Engineer: The target is a Saposin B-type domain-containing protein from Rhabditomorpha.

Target sequence: MNFKLLLAVVAFAALFSASEANFLECEMCEMSVRVVVPMLGQDTENIEKAVDDECKKEFHKIPFASQECKNFVNSKLDPIIKELEGGTAPKDVCKKLSMC

Starting nanobody: QVQLQESGGGLVQPGGSLRLSCAASGFTFSRYKISWVRQAPGEGREWVSRIGGSGGSTYYADSVKGRFTIARDNVKNTLYLLMDSLKSDDTAVYYCARGLGGENNVDKFQYWGQGTQVTVSS

Backbone model:
């Protein structure tokens, strides 16, 4: 296989993988914002469970969705809640946090 | 429709005690953090205390720590503030309030009761 073609294929695959990872994180963030907004002011545990439940429901066709949803809730949800509690407009949260 | 109704205010001498109540309706009370906020004559609103929906987490302004106790009864949908060792500086209208979860920023509270007057004077 041509060395330049192999480098192009590897580079393309890396860009595709990064794009797909960012897309899933963006989708989970936007879903989280929709769930959190009507729950603002509730205990964080209630919000976390509701987001986890909706994540598993919305992304059930994704391989390992249950684990990806738990990973997202554990590592990414708290910043989203804090932005919304601080008054950041729902439409701006995911871009501000660089998840979209 | 969210409703909050305070009661239990009155006139009390310095060093005295009062218990305020706040009856809540129109929402699932046990899921929400609720705060007490007060407004002294000629002053802005001052956040006093907050309790988590389950009752396990309590927070107090420095000015009331050790003297005030916040509590809730999720069966009766009622919030309480037990005020001990009252001082003239505690004279204010006391409100219960529900907000977006924003810490002690009173500008972020969306739902307010009508208030109950507490007057601490000789």
């Amino acid at each position: 296989m041509n060395f330049k073609l192999l480098l192009a294929v590897v580079a393309f695959a890396a860009l595709f993988s990064a794009s797909e990872a960012n897309f899933l994180e963006c989708e989970m963030c936007e879903m989280s914002v929709r769930v959190v907004v009507p729950m603002l002011g509730q205990d964080t545990e209630n919000i976390e469970k509701a987001v986890d439940d909706e994540c598993k429901k919305e992304f059930h066709k994704i391989p390992f969705a249950s684990q990806e949803c738990k990973n997202f809730v554990n590592s990414k949800l708290d910043p989203i809640i804090k932005e919304l509690e601080g008054g950041t407009a729902p439409k701006d949260v995911c871009k501000k946090l660089s998840m979209c | 429709q969210v409703q909050l109704q305070e009661s239990g205010g009155g006139l009390v001498q310095p060093g005295g005690s009062l218990r305020l109540s706040c009856a809540a309706s129109g929402f699932t009370f046990s899921r929400y953090k609720i705060s007490w906020v007060r407004q002294a004559p000629g002053e802005g609103r001052e956040w006093v205390s907050r309790i988590g929906g389950s009752g396990g987490s309590t927070y107090y302004a420095d000015s009331v720590k050790g003297r005030f106790t916040i509590a809730r009864d999720n069966v009766k949908n009622t919030l309480y503030l037990l005020m001990d060792s009252l001082k003239s500086d505690d004279t204010a209208v006391y409100y219960c309030a529900r907000g977006l979860g924003g810490e002690n920023n009173v500008d972020k509270f969306q739902y307010w009761g009508q208030g109950t007057q507490v007057t601490v004077s000789s």

Analyst: Every structure and binding outcome here is a prediction from a modeled interface, not a measurement.

Engineer: Numbering sequentially along each chain, does S to Y at position 54 make the nanobody a weaker binder?

Analyst: Yes, it is predicted to be weaker. S54, in CDR2, makes a backbone hydrogen bond to target D43. With tyrosine there is no reliable pose, so I can only infer that the ring is hard to accommodate there. The starting design remains the incumbent.

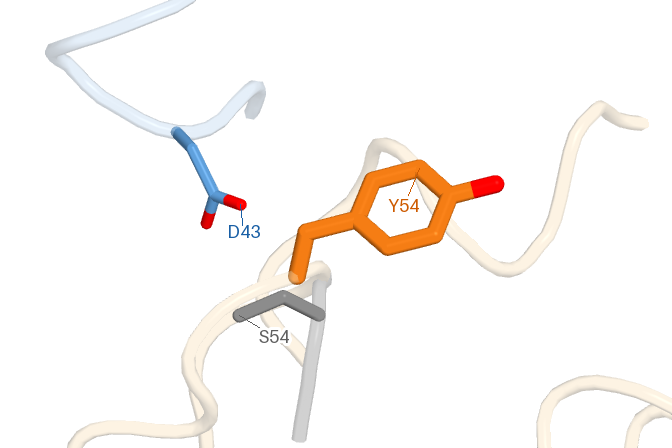
S to Y at position 54 is shown near target D43, with the old side chain gray, the new one orange and target residues blue. The close-ups each come from a single predicted structure, whose polar contacts are dashed; the description keeps to bonds found in a majority of the models.

Engineer: I need a binder at least as good as the incumbent. Does G to K at position 99 clear that bar?

Analyst: No, it is predicted to fall far short. G99, in CDR3, only grazes target L40 and G41, and the lysine variant cannot be placed with confidence. A long, charged side chain may not fit where glycine sits.

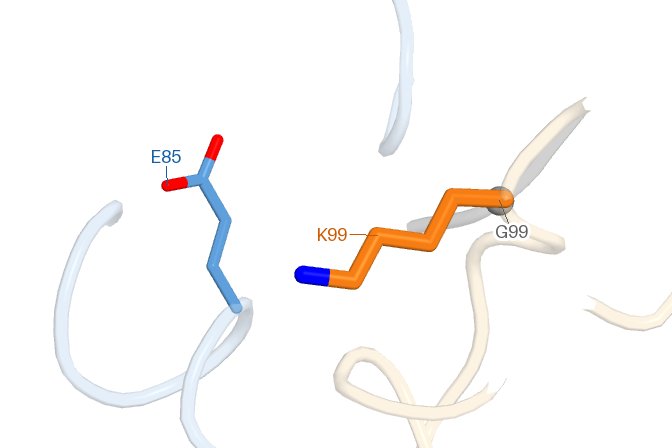
G to K at position 99 is shown with target E85.

Engineer: Is K to Y at position 33 expected to keep, gain or lose binding?

Analyst: It is likely to lose a great deal. K33, in CDR1, forms a backbone-to-backbone hydrogen bond with target G41 and a salt bridge with target E85. The variant has no dependable pose, plausibly because tyrosine lacks the positive charge that pairs with the glutamate.

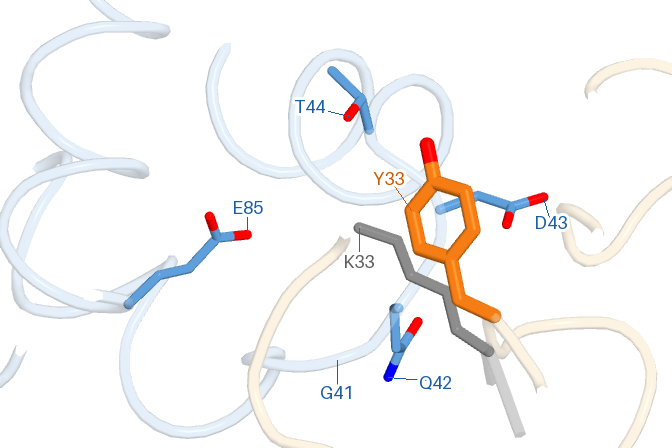
K to Y at position 33 is shown with target G41, Q42, D43, T44 and E85.

Engineer: If we swap in R to K at position 31, does the binder hold onto the target any differently?

Analyst: Yes, it is predicted to hold on better, and this variant becomes the incumbent. At this CDR1 position, both residues rest against target Q42 and share a main-chain hydrogen bond with target D43. Lysine keeps the charge in a smaller group, but the unchanged contacts don't explain the gain.

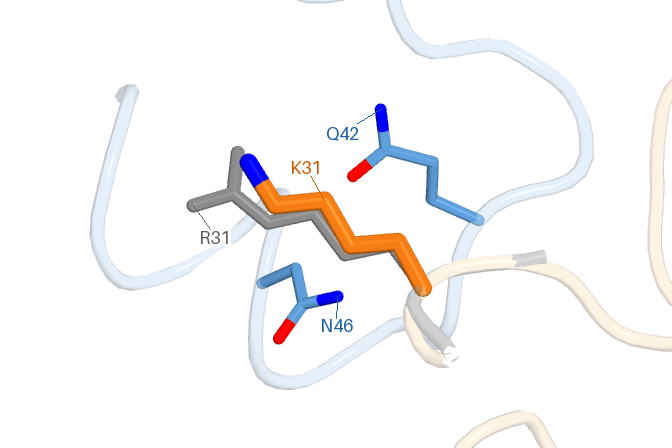
R to K at position 31 is shown with target Q42 and N46.

Engineer: With K31 carried forward, does G to P at position 99 weaken binding?

Analyst: Yes, modeled binding is weaker. Glycine brushes target L40 and G41, while proline brushes only G41. That is little contact to lose, so the cost may come from proline restricting the CDR3 backbone.

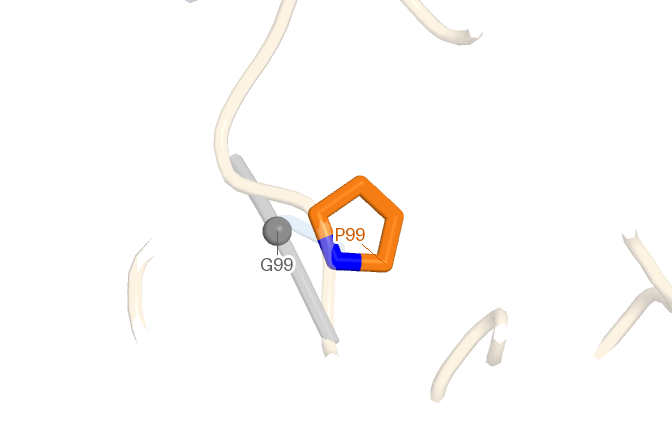
G to P at position 99 is shown, with no target residue close enough to draw.

Engineer: Does L to Y at position 100 at least match the incumbent?

Analyst: No, it is predicted to fall short. L100, in CDR3, lies against target L40 and hydrogen-bonds backbone to backbone with target G41. Tyrosine keeps the L40 contact and reaches target E85, and binder K33 gains packing against G41, but position 100 loses its hydrogen bond. The ring may shift the loop in a way the extra packing doesn't repay.

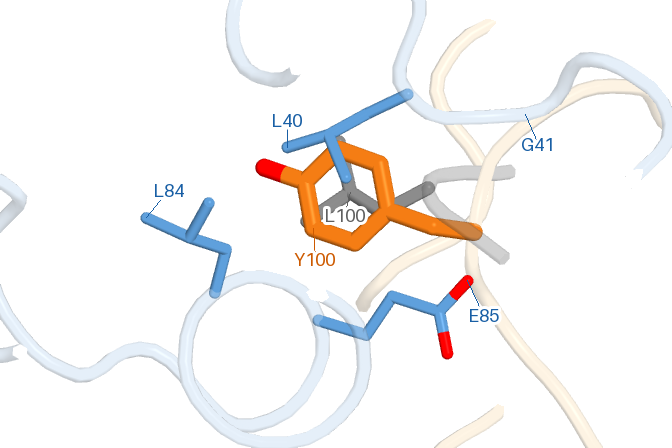
L to Y at position 100 is shown with target L40, G41, L84 and E85.

Engineer: Take G to L at position 52, L to Q at position 100 and K to S at position 108 together. Should that variant keep, gain or lose binding?

Analyst: It is expected to gain, and all three edits enter the incumbent. In CDR2, L52 packs against target D43, which glycine hardly reaches. Q100 still lies against target L40 but lacks the backbone bond to G41. In CDR3, K108's packing and hydrogen bond with target G86 disappear, leaving S108 without a steady contact. Binder K33 also gains packing against target G41. The added packing may outweigh the losses, but no single edit can take the credit.

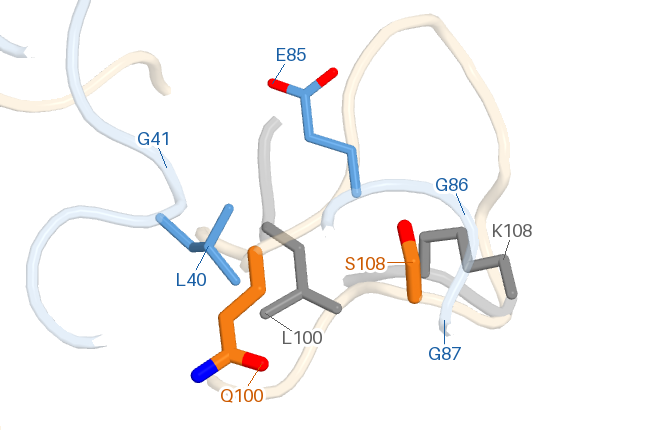
L to Q at position 100 and K to S at position 108 are shown with target L40, G41, E85, G86 and G87.

Engineer: Does G to A at position 53 change the binder's hold?

Analyst: Yes, it is predicted to lose much of its hold. G53, in CDR2, makes a backbone hydrogen bond to target D43, and the alanine variant has no trustworthy pose. Since only a methyl group is added, I infer that space is tight or that the loop needs backbone angles that favor glycine.

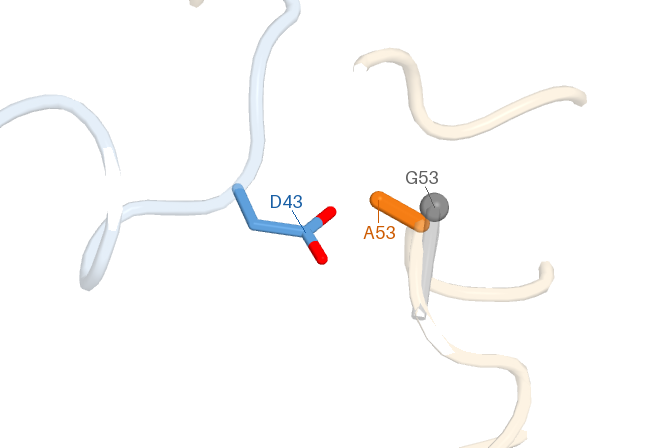
G to A at position 53 is laid onto the incumbent's pose beside target D43.

Engineer: Does Y to I at position 32 make it a weaker binder?

Analyst: Yes, far weaker in the prediction. Y32, in CDR1, packs against target G41 and Q42 and hydrogen-bonds to Q42. Isoleucine offers neither a flat ring nor a hydroxyl, which may be why no convincing complex emerges.

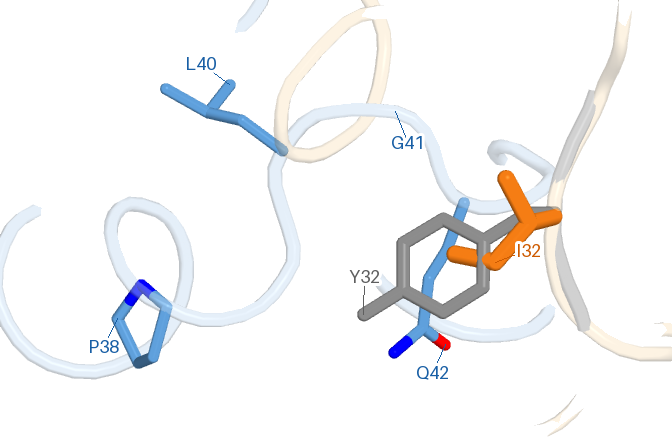
Y to I at position 32 is laid onto the incumbent's pose with target P38, L40, G41 and Q42.

Engineer: Is a variant with K to R at position 31, L to V at position 52 and G to S at position 99 at least as good as the incumbent?

Analyst: No, it is predicted to fall far below it. In the incumbent, K31 contacts target Q42 and D43, L52 leans on D43, and G99 skims target L40 and G41. The variant gives no reliable pose to compare. Arginine already ranks below lysine at 31, valine has less reach than leucine, and serine is less flexible than glycine, but their effects can't be separated here.

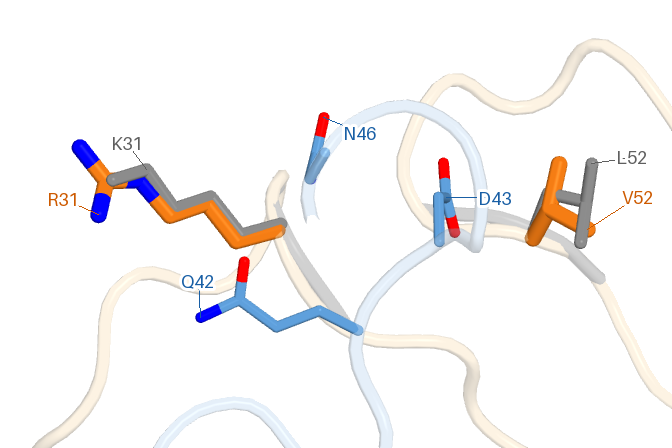
K to R at position 31 and L to V at position 52 are laid onto the incumbent's pose with target Q42, D43 and N46.

Engineer: Would you expect S to H at position 54 to keep, gain or lose binding?

Analyst: I would expect a large loss. Histidine retains serine's backbone hydrogen bond to target D43, but binder L52 no longer packs against that aspartate. Tyrosine also fares poorly at 54, so a ring here may disturb how CDR2 settles around D43.

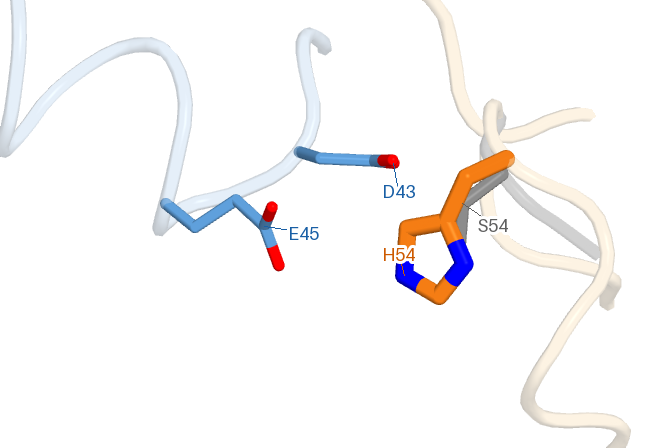
S to H at position 54 is shown with target D43 and E45.

Engineer: If we put K to Y at position 33 into the current incumbent, does it hold on any differently?

Analyst: Yes, its predicted hold is far weaker. Here K33 packs against target G41 and Q42, besides its backbone bond to G41 and salt bridge with E85. Tyrosine again leaves the pose uncertain. The same result in two backgrounds suggests that lysine's charge, its slender shape or both matter.

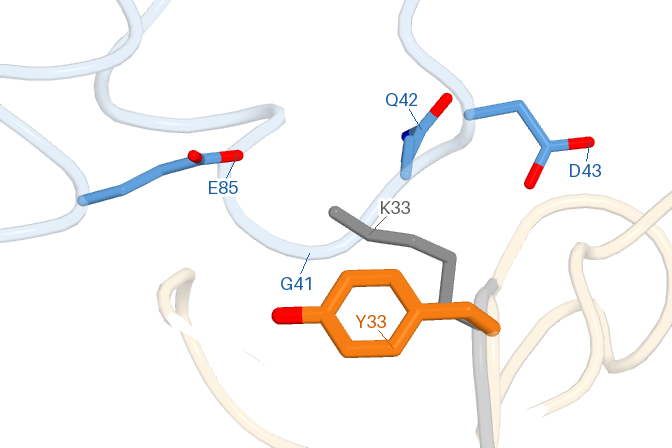
K to Y at position 33 is laid onto the incumbent's pose with target G41, Q42, D43 and E85.

Engineer: Does Q to H at position 100 weaken the binder?

Analyst: No, predicted binding is about the same, and the incumbent keeps Q100. Both residues sit against target L40, so that contact seems able to use either glutamine's chain or histidine's small ring.

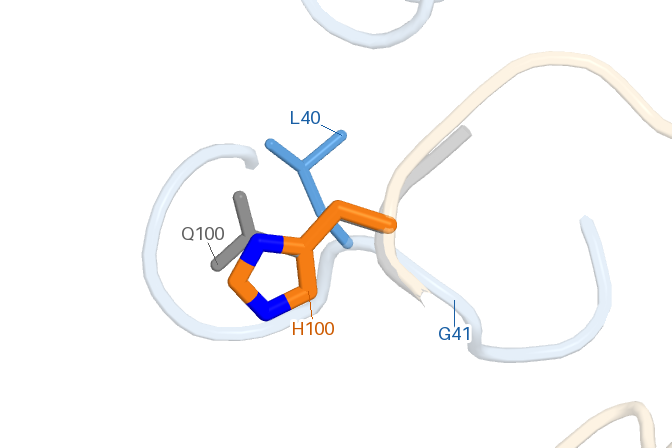
Q to H at position 100 is shown with target L40 and G41.

Engineer: Does Y to V at position 32 clear the bar the incumbent sets?

Analyst: No, it is predicted to miss by a wide margin. Y32 supplies packing against target G41 and Q42 and a hydrogen bond to Q42, whereas the valine variant cannot be placed reliably. As with isoleucine, a branched hydrocarbon seems a poor substitute for the ring and its polar tip.

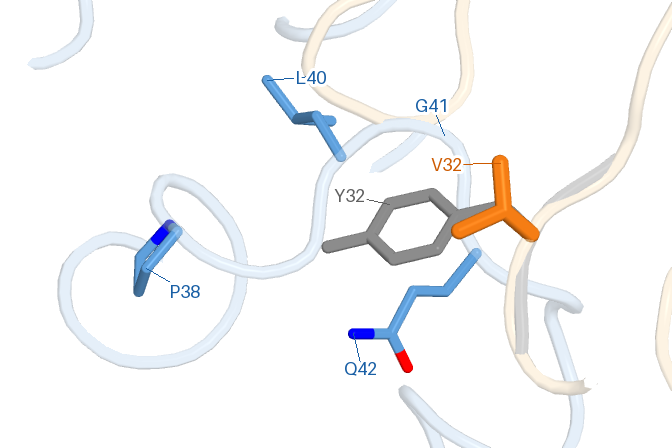
Y to V at position 32 is laid onto the incumbent's pose with target P38, L40, G41 and Q42.

Engineer: Is binding kept, gained or lost with G to K at position 53, S to Y at position 54 and G to P at position 99 combined?

Analyst: A large loss is expected. G53 and S54 both make backbone hydrogen bonds to target D43, and G99 lightly touches target L40 and G41. No credible pose shows what replaces those contacts. The edits at 54 and 99 each hurt alone in earlier backgrounds, and even alanine is poorly tolerated at 53, so all three may contribute.

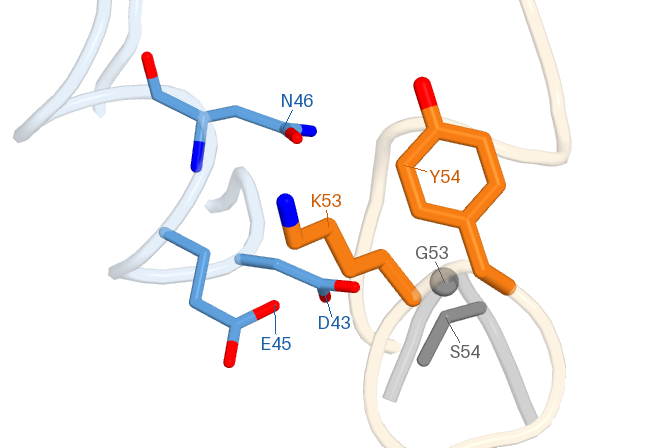
G to K at position 53 and S to Y at position 54 are laid onto the incumbent's pose with target D43, E45 and N46.

Engineer: If we swap in S to R at position 108, does the hold change?

Analyst: Yes, the variant is predicted to hold on better and becomes the incumbent. S108 has no lasting target contact, while arginine hydrogen-bonds to the backbone of target L84 and E85, near the end of a helix. Its length and several hydrogen-bond donors probably let it reach carbonyls that serine cannot.

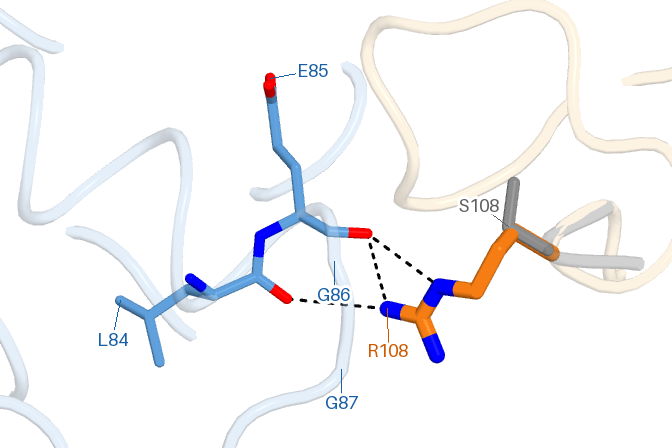
S to R at position 108 is shown with target L84, E85, G86 and G87.

Engineer: Which design ranks best overall?

Analyst: The one carrying R to K at position 31, G to L at position 52, L to Q at position 100 and K to R at position 108, relative to the start. It is predicted to bind far better than the starting design, with moderate confidence in the modeled interface.

Its sequence: QVQLQESGGGLVQPGGSLRLSCAASGFTFSKYKISWVRQAPGEGREWVSRILGSGGSTYYADSVKGRFTIARDNVKNTLYLLMDSLKSDDTAVYYCARGQGGENNVDRFQYWGQGTQVTVSS

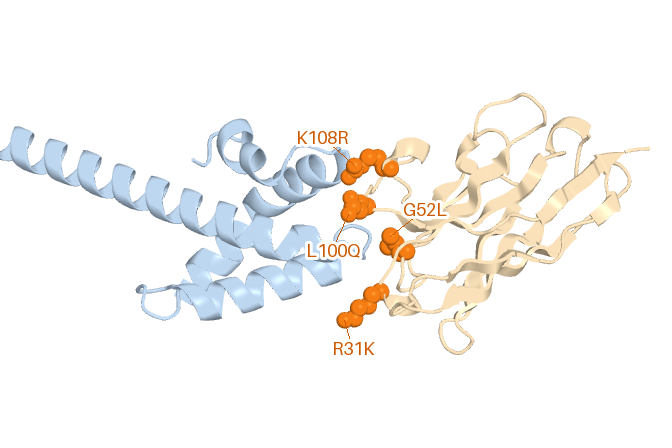
The whole final complex is shown with the target pale blue, the binder pale orange and the side chains that differ from the start as orange spheres.

Engineer: What does this target want from a binder?

Analyst: The predictions favor a close fit to the target loop from L40 to D43, supported by polar contacts at target L84 and E85. CDR1 carries much of this. Lysine is preferred to arginine at 31, where it meets target Q42, D43 and, in the best design, N46. Tyrosine at 32 provides packing and a hydrogen bond, and lysine at 33 links target G41 and E85.

Around target D43, they favor glycine at binder position 53 and a small serine at 54. Leucine at 52 adds packing, though its benefit is never isolated. In CDR3, they favor glycine at 99, glutamine or histidine at 100 against target L40, and arginine at 108 to reach the helix backbone.

The edits to avoid are isoleucine or valine at 32, tyrosine at 33 or 100, rings at 54, and added side chains at 53 or 99.